# Designing a minibinder for a Labedella SRPBCC protein

The target is an SRPBCC domain-containing protein from Labedella.

Target sequence: MPDVILTRRLDAPRDLVWRACTDPATFAAWFWPPRLEPRYVLDARVGGSWRVESPVALMAVGGVFAVVSPPELLVYSWRWDGEQEESRVELRLVPARERSTLLELTHTGISTDETAADLRQGWNDYLDRLPAALSERDG

Starting binder: NDEDEEELEEFQEDLEEILKDIKKNAKKLQKLILKIRKKLAEGTMSPETTEKTRKFFAEVNRVNRLYLFRLADQ

Folding the sequences together gives this model.
């Protein structure tokens, strides 16, 4: 079973990165591109739900939080609207030198290499926007 | 040189036509998504056909995501 494993070093402390992953307004600043006009629901507690929906693109994804251990570990399910496959995302934040964060992303439960490649590209795209969102919040 | 410049212009025109076709097909794809959603919501198909339709719909949705995240940002 193919997995997506990505690591990013972010020049922000874990508390800021955690907020960017769990607060709806802050998460909306980086996750999906604005051209998709995404709408966000993010209830970051165990058993809480999350959803990102783009009416203009006719797509939505969502799930349920399984682990919420601030500022260290976030685990949630992932299912595209209208699809049966449910996968699992783990975000782990490790403190690093100079008040920075090592973000470790693991996305498991993916059934095909094609879907894994699509998700890997998607996560690379999302995570590429995250550093700028963290810098803009500081400034 | 003139031959290189003309060849580049032909490449640019070819790309422009391909992008127009992609945008047109993306709109057709979204119309297909809406048709499939409506048919599934009506609940009038046999269980066997419903399952085949859901599997096909997952592939349609994957293609839509490919277009919108990877190909369509022009």
């Amino acid at each position: 079973m193919p997995d997506v494993i990505l690591t990013r070093r972010l020049d922000a402390p874990r508390d800021l990165v955690w907020r960017a992953c769990t607060d709806p307004a802050t998460f909306a600043a980086w996750f999906w591109p604005p051209r998709l006009e995404p709408r966000y629901v993010l209830d970051a507690r165990v058993g809480g739900s999350w959803r990102v929906e783009s009416p203009v693109a006719l797509m939505a994804v969502g799930g349920v939080f399984a682990v919420v251990s601030p500022p260290e570990l976030l685990v949630y399910s992932w299912r595209w609207d209208g699809e049966q496959e449910e996968s699992r995302v783990e975000l782990r934040l490790v403190p690093a030198r100079e008040r920075s964060t090592l973000l470790e992303l693991t996305h498991t439960g993916i059934s095909t290499d094609e879907t894994a490649a699509d998700l890997r590209q998607g996560w690379n795209d999302y995570l590429d926007r995250l550093p700028a969102a963290l810098s803009e919040r500081d400034g | 040189n003139d031959e290189d410049e003309e060849e580049l212009e032909e490449f640019q025109e070819d790309l422009e036509e391909i992008l127009k076709d992609i945008k047109k097909n993306a709109k057709k794809l979204q119309k297909l998504i809406l048709k499939i959603r409506k048919k599934l919501a009506e609940g009038t198909m046999s269980p066997e056909t419903t399952e085949k339709t859901r599997k096909f719909f997952a592939e349609v949705n994957r293609v839509n995501r490919l277009y919108l995240f990877r190909l369509a940002d022009q």

All structures and outcomes here are model predictions, so experiments might show different effects on binding.

## 1. Positions 33, 62 and 70

Q: What happens if we change the binder's isoleucine 33 to glutamate, arginine 62 to serine and arginine 70 to glutamine?

A: The candidate scores below the starting design, which is our reference until something outscores it. Neither has a reliable placement on the target, so contacts cannot explain the difference.

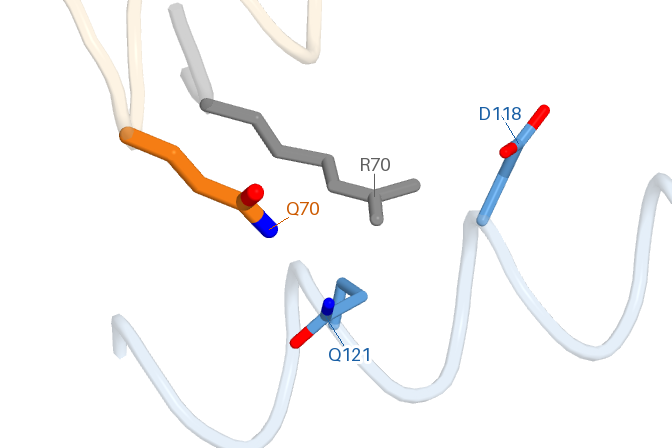
Arginine 70 to glutamine with target Asp118 and Gln121, showing the old side chain in gray, the new in orange and target residues in blue. Here and below, any dashes link polar atoms that lie close in one sampled model; only those that persist from model to model count as bonds in the text.

## 2. Positions 58, 62 and 69

Q: How about alanine 58 to proline, arginine 62 to glutamate and phenylalanine 69 to tyrosine?

A: This scores below the reference, and its placement is uncertain. All three sit in the binder's third helix, which proline could disrupt.

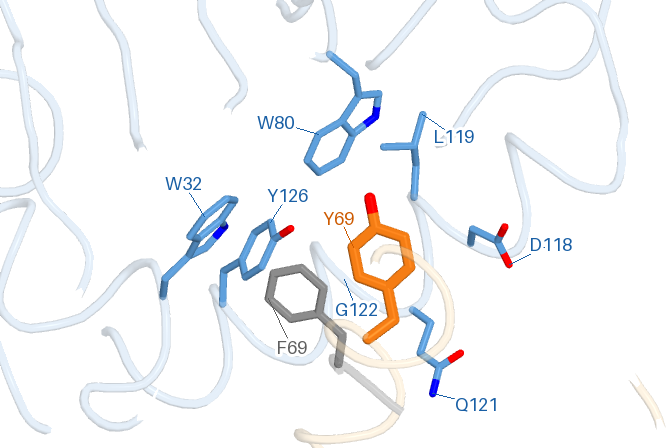
Phenylalanine 69 to tyrosine, with target residues including Trp32, Trp80 and Tyr126.

## 3. Positions 51, 62 and 65

Q: What about glutamate 51 to lysine, arginine 62 to leucine and arginine 65 to tyrosine?

A: The score falls below the reference. The third helix trades two arginines for uncharged residues and reverses one charge, but there are no dependable contacts to interpret.

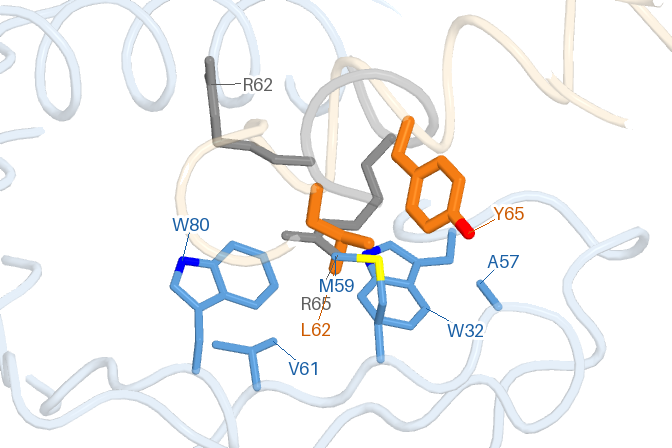
Arginine 65 to tyrosine and arginine 62 to leucine, with the old binder overlaid on the new pose and target residues including Trp32, Met59 and Trp80.

## 4. Positions 62 and 66

Q: What do arginine 62 to lysine and leucine 66 to methionine do?

A: The candidate scores about level with the reference, which stays. It does have a discernible pose: binder Lys62 keeps the positive charge, hydrogen bonds to target Thr115 and rests against Thr115 and Asp118. Binder Met66 makes no lasting contact.

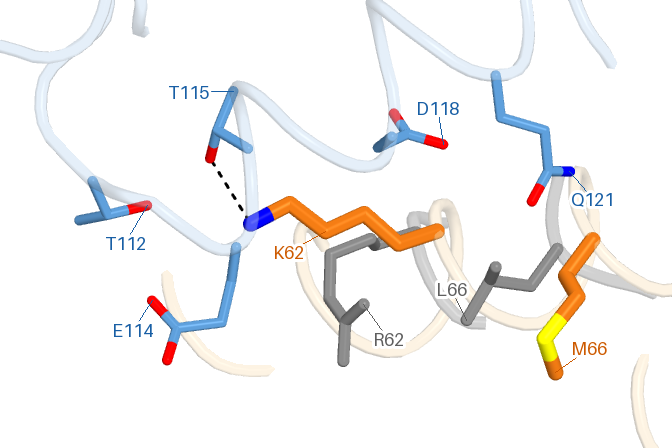
Arginine 62 to lysine and leucine 66 to methionine, with target residues including Thr115 and Asp118.

## 5. Position 33

Q: How does isoleucine 33 to tyrosine fare?

A: It scores below the reference. This puts a large aromatic ring on the second helix, but the binding mode remains too uncertain to show why that hurts.

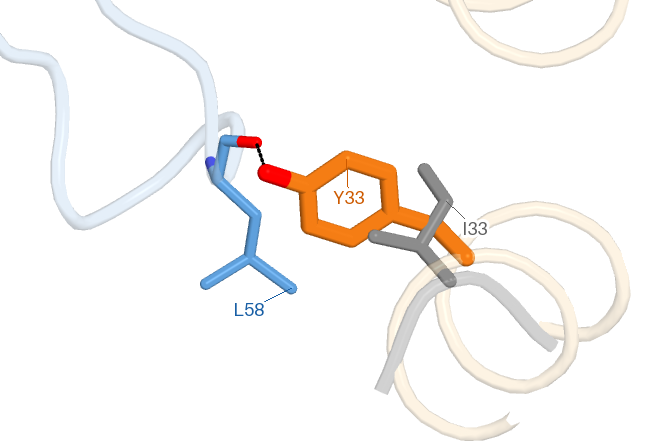
Isoleucine 33 to tyrosine, with target Leu58.

## 6. Positions 64 and 70

Q: What follows from asparagine 64 to aspartate and arginine 70 to isoleucine?

A: The pair lands below the reference. Both make the third helix more negative, though no trustworthy pose links that to the result.

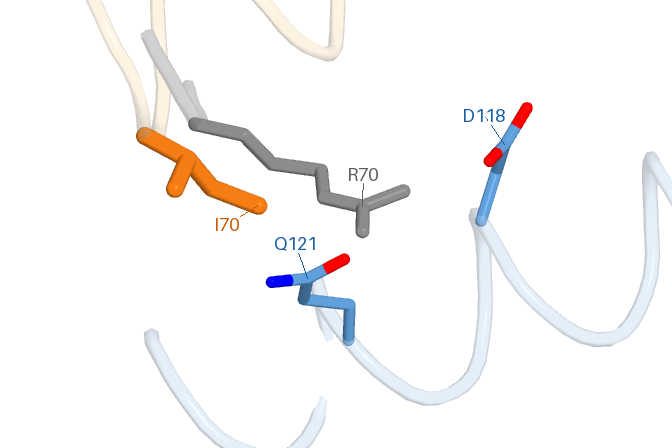
Arginine 70 to isoleucine, with target Asp118 and Gln121.

## 7. Positions 33 and 51

Q: What if we change isoleucine 33 to leucine and glutamate 51 to glutamine?

A: The candidate scores above the reference and replaces it. The binder now has a defined pose, with its Leu33 against target Leu58, a natural hydrophobic pairing. Binder Gln51 has no consistent contact, although losing a negative charge may help near an acidic target surface. Either substitution could be responsible.

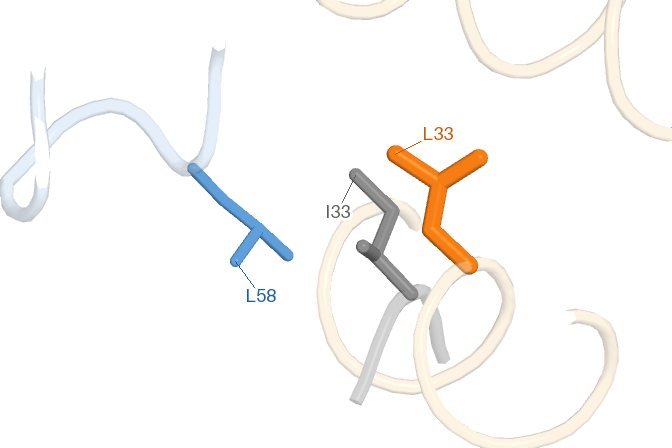
Isoleucine 33 to leucine, with target Leu58.

## 8. Positions 54 and 65

Q: How do arginine 54 to isoleucine and arginine 65 to tyrosine compare?

A: They score far below the reference. Binder Arg54 had touched target Gln84, while Arg65 lay against target Met59 and Trp80 and formed a salt bridge with Glu83. The pose now becomes uncertain. Tyrosine cannot replace that salt bridge, which may account for part of the drop.

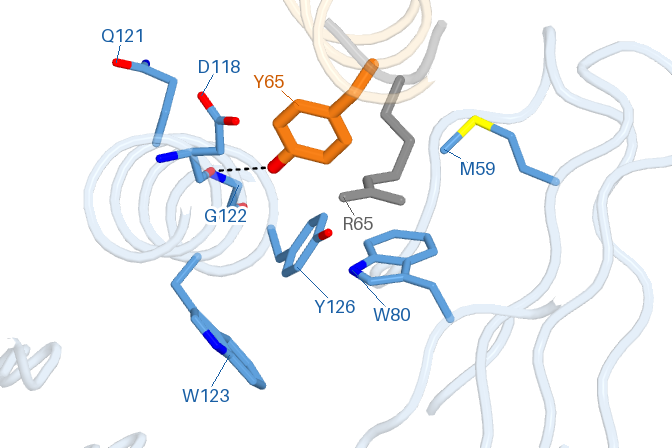
Arginine 65 to tyrosine, with target residues including Met59, Trp80 and Tyr126.

## 9. Positions 58, 62 and 68

Q: What comes of alanine 58 to tyrosine, arginine 62 to glutamate and leucine 68 to isoleucine?

A: The score ends up far below the reference, and the binder has no clear placement. Its Ala58 had nestled against target Glu83, where tyrosine may be too bulky. Its Arg62 had formed a salt bridge with target Asp118, which glutamate would repel. Its Leu68 had touched target Ala57 and Met59, with a backbone hydrogen bond to Arg35. Any of the three could contribute.

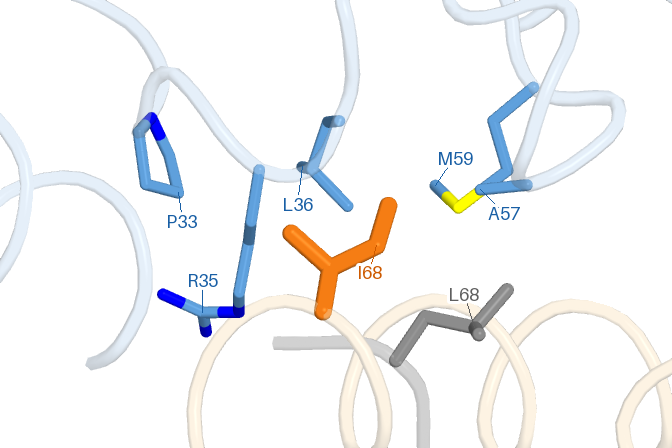
Leucine 68 to isoleucine, with target residues including Arg35, Ala57 and Met59.

## 10. Positions 65 and 70

Q: What about arginine 65 to glutamine and arginine 70 to glycine?

A: This candidate scores far below the reference and cannot be placed reliably. Glutamine lacks the charge that paired binder Arg65 with target Glu83. Glycine removes the side chain that lay against target Gln121, and it may also loosen the helix.

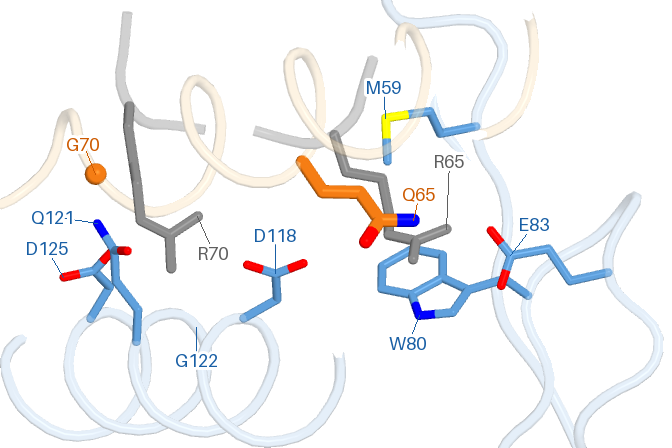
Arginine 65 to glutamine and arginine 70 to glycine, with target residues including Trp80, Glu83 and Gln121.

## 11. Position 70

Q: What does arginine 70 to tyrosine do alone?

A: It scores below the reference. Binder Tyr70 keeps arginine's contact with target Gln121 and adds a hydrogen bond to it, while binder Phe69 gains contact with target Tyr126. These additions do not explain the decline. Losing a positive charge near target Asp118 and Asp125 might.

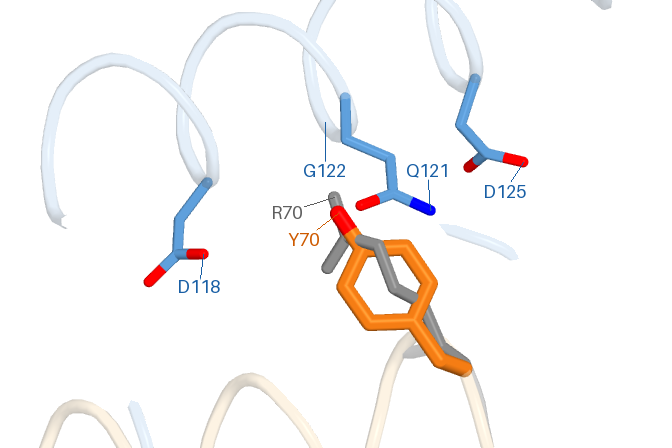
Arginine 70 to tyrosine, with target Asp118, Gln121, Gly122 and Asp125.

## 12. Positions 33 and 70

Q: How do leucine 33 to phenylalanine and arginine 70 to glutamate fare?

A: Together they score far below the reference. Binder Leu33 had met target Leu58 and binder Arg70 had met target Gln121, but the pose is now unresolved. Phenylalanine may fit less well, and glutamate may be repelled by the target's nearby aspartates.

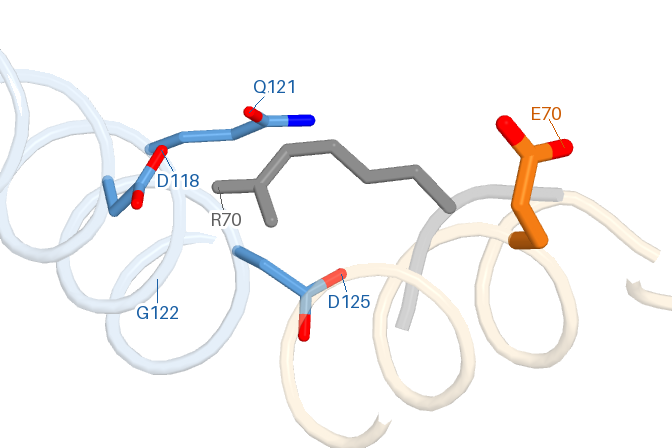
Arginine 70 to glutamate, with target Asp118, Gln121, Gly122 and Asp125.

## 13. Position 30

Q: What is the effect of glutamine 30 to arginine?

A: The score drops below the reference. On the second helix, binder Gln30 had hydrogen bonded to the backbone of target Ala57 and rested on Leu58, whereas arginine only grazes them. Binder Phe69 gains target Tyr126, but binder Arg37, Phe57 and Leu68 lose contacts with target Asp81, Glu83 and Met59, respectively. Glutamine's shorter, neutral side chain seems to seat the helix better.

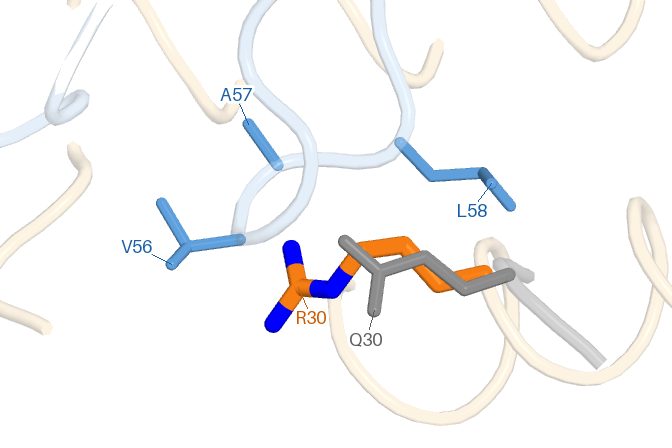
Glutamine 30 to arginine, with target Val56, Ala57 and Leu58.

## 14. Positions 57, 68 and 70

Q: What happens with phenylalanine 57 to methionine, leucine 68 to asparagine and arginine 70 to tyrosine?

A: The combination scores above the reference and takes its place. Binder Met57 keeps phenylalanine's contact with target Gly82 but not Glu83. Binder Asn68 preserves leucine's contacts, and Tyr70 still meets target Gln121.

Elsewhere, binder Arg62 gains a salt bridge to target Glu114, and binder Phe69 reaches target Tyr126. Binder Arg37 gives up its salt bridge and hydrogen bond to target Asp81 for a hydrogen bond to the Leu58 backbone. Since Tyr70 alone scored lower, the gain probably depends on one or both of its companions.

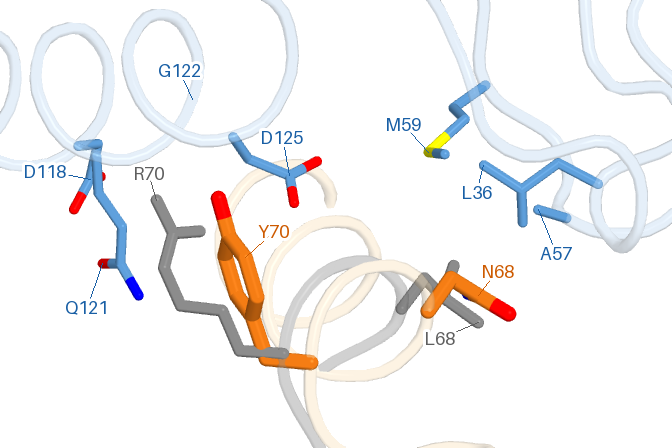
Leucine 68 to asparagine and arginine 70 to tyrosine, with target residues including Ala57, Met59 and Gln121.

## 15. Position 69

Q: How does phenylalanine 69 to arginine compare?

A: It comes in below the reference. Binder Phe69 had nested among target Trp32, Pro33, Leu36, Met59 and Tyr126, with a backbone hydrogen bond to Arg35. Arginine instead forms a salt bridge with target Asp118, hydrogen bonds to Gln121 and touches Gly122. Binder Arg65 also pairs with Asp118, while Arg62 loses that partner. The new polar contacts apparently cannot make up for vacating a hydrophobic pocket.

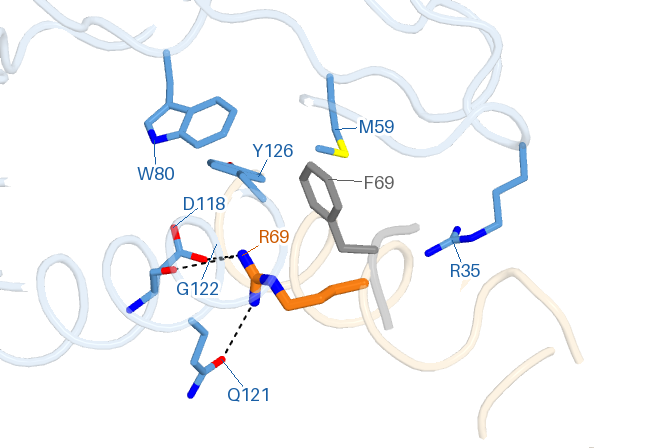
Phenylalanine 69 to arginine, with target residues including Met59, Asp118, Gln121 and Tyr126.

## 16. Position 19

Q: What does leucine 19 to lysine do?

A: The candidate scores far above the reference and succeeds it. Neither side chain, on the first helix, makes steady contact with the target. Binder Gln30 gains a hydrogen bond to the backbone of target Val56 and binder Leu33 regains target Leu58, while binder Arg65 loses target Met59. These small shifts do not readily explain so large a gain. Lysine may act indirectly, through helix packing or overall charge.

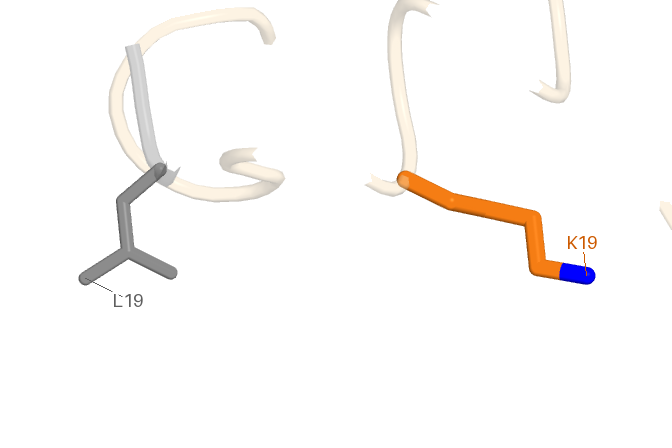
Leucine 19 to lysine, with the old binder overlaid on the new pose and no target residue close enough to draw.

## What this target wants

The best design is candidate 16, which scores far above the start and has a confidently predicted interface. It carries leucine 19 to lysine, isoleucine 33 to leucine, glutamate 51 to glutamine, phenylalanine 57 to methionine, leucine 68 to asparagine and arginine 70 to tyrosine.

Final binder: NDEDEEELEEFQEDLEEIKKDIKKNAKKLQKLLLKIRKKLAEGTMSPETTQKTRKFMAEVNRVNRLYNFYLADQ

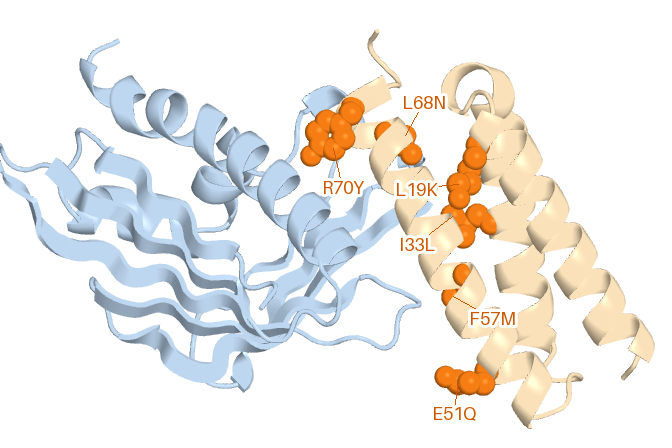
The final complex, with the target in pale blue, the binder in pale orange and side chains that differ from the start as orange spheres.

On the binder's third helix, the predictions favor a hydrophobic ring, Phe69, in the pocket around target Trp32, Leu36, Met59 and Tyr126. They also favor positive charges facing the target's acids, with binder Arg62 meeting Glu114 and Asp118 and binder Arg65 meeting Glu83, although these were only changed alongside other positions. Binder Asn61, Asn64 and Asn68 supply hydrogen bonds, and just beyond the helix, Asp73 pairs with target Arg35.

On the second helix, the modelled interface centers on target Leu58. The binder's Leu33 and Leu34 provide aliphatic packing, while its Gln30 and Arg37 hydrogen bond to the target backbone. Away from the interface, lysine is favored over leucine at binder position 19.

The predictions argue against arginine at binder positions 30 and 69 and tyrosine at 33. More tentatively, they suggest avoiding acids at 62 and 70, uncharged replacements at 65, and proline or a bulky ring at 58.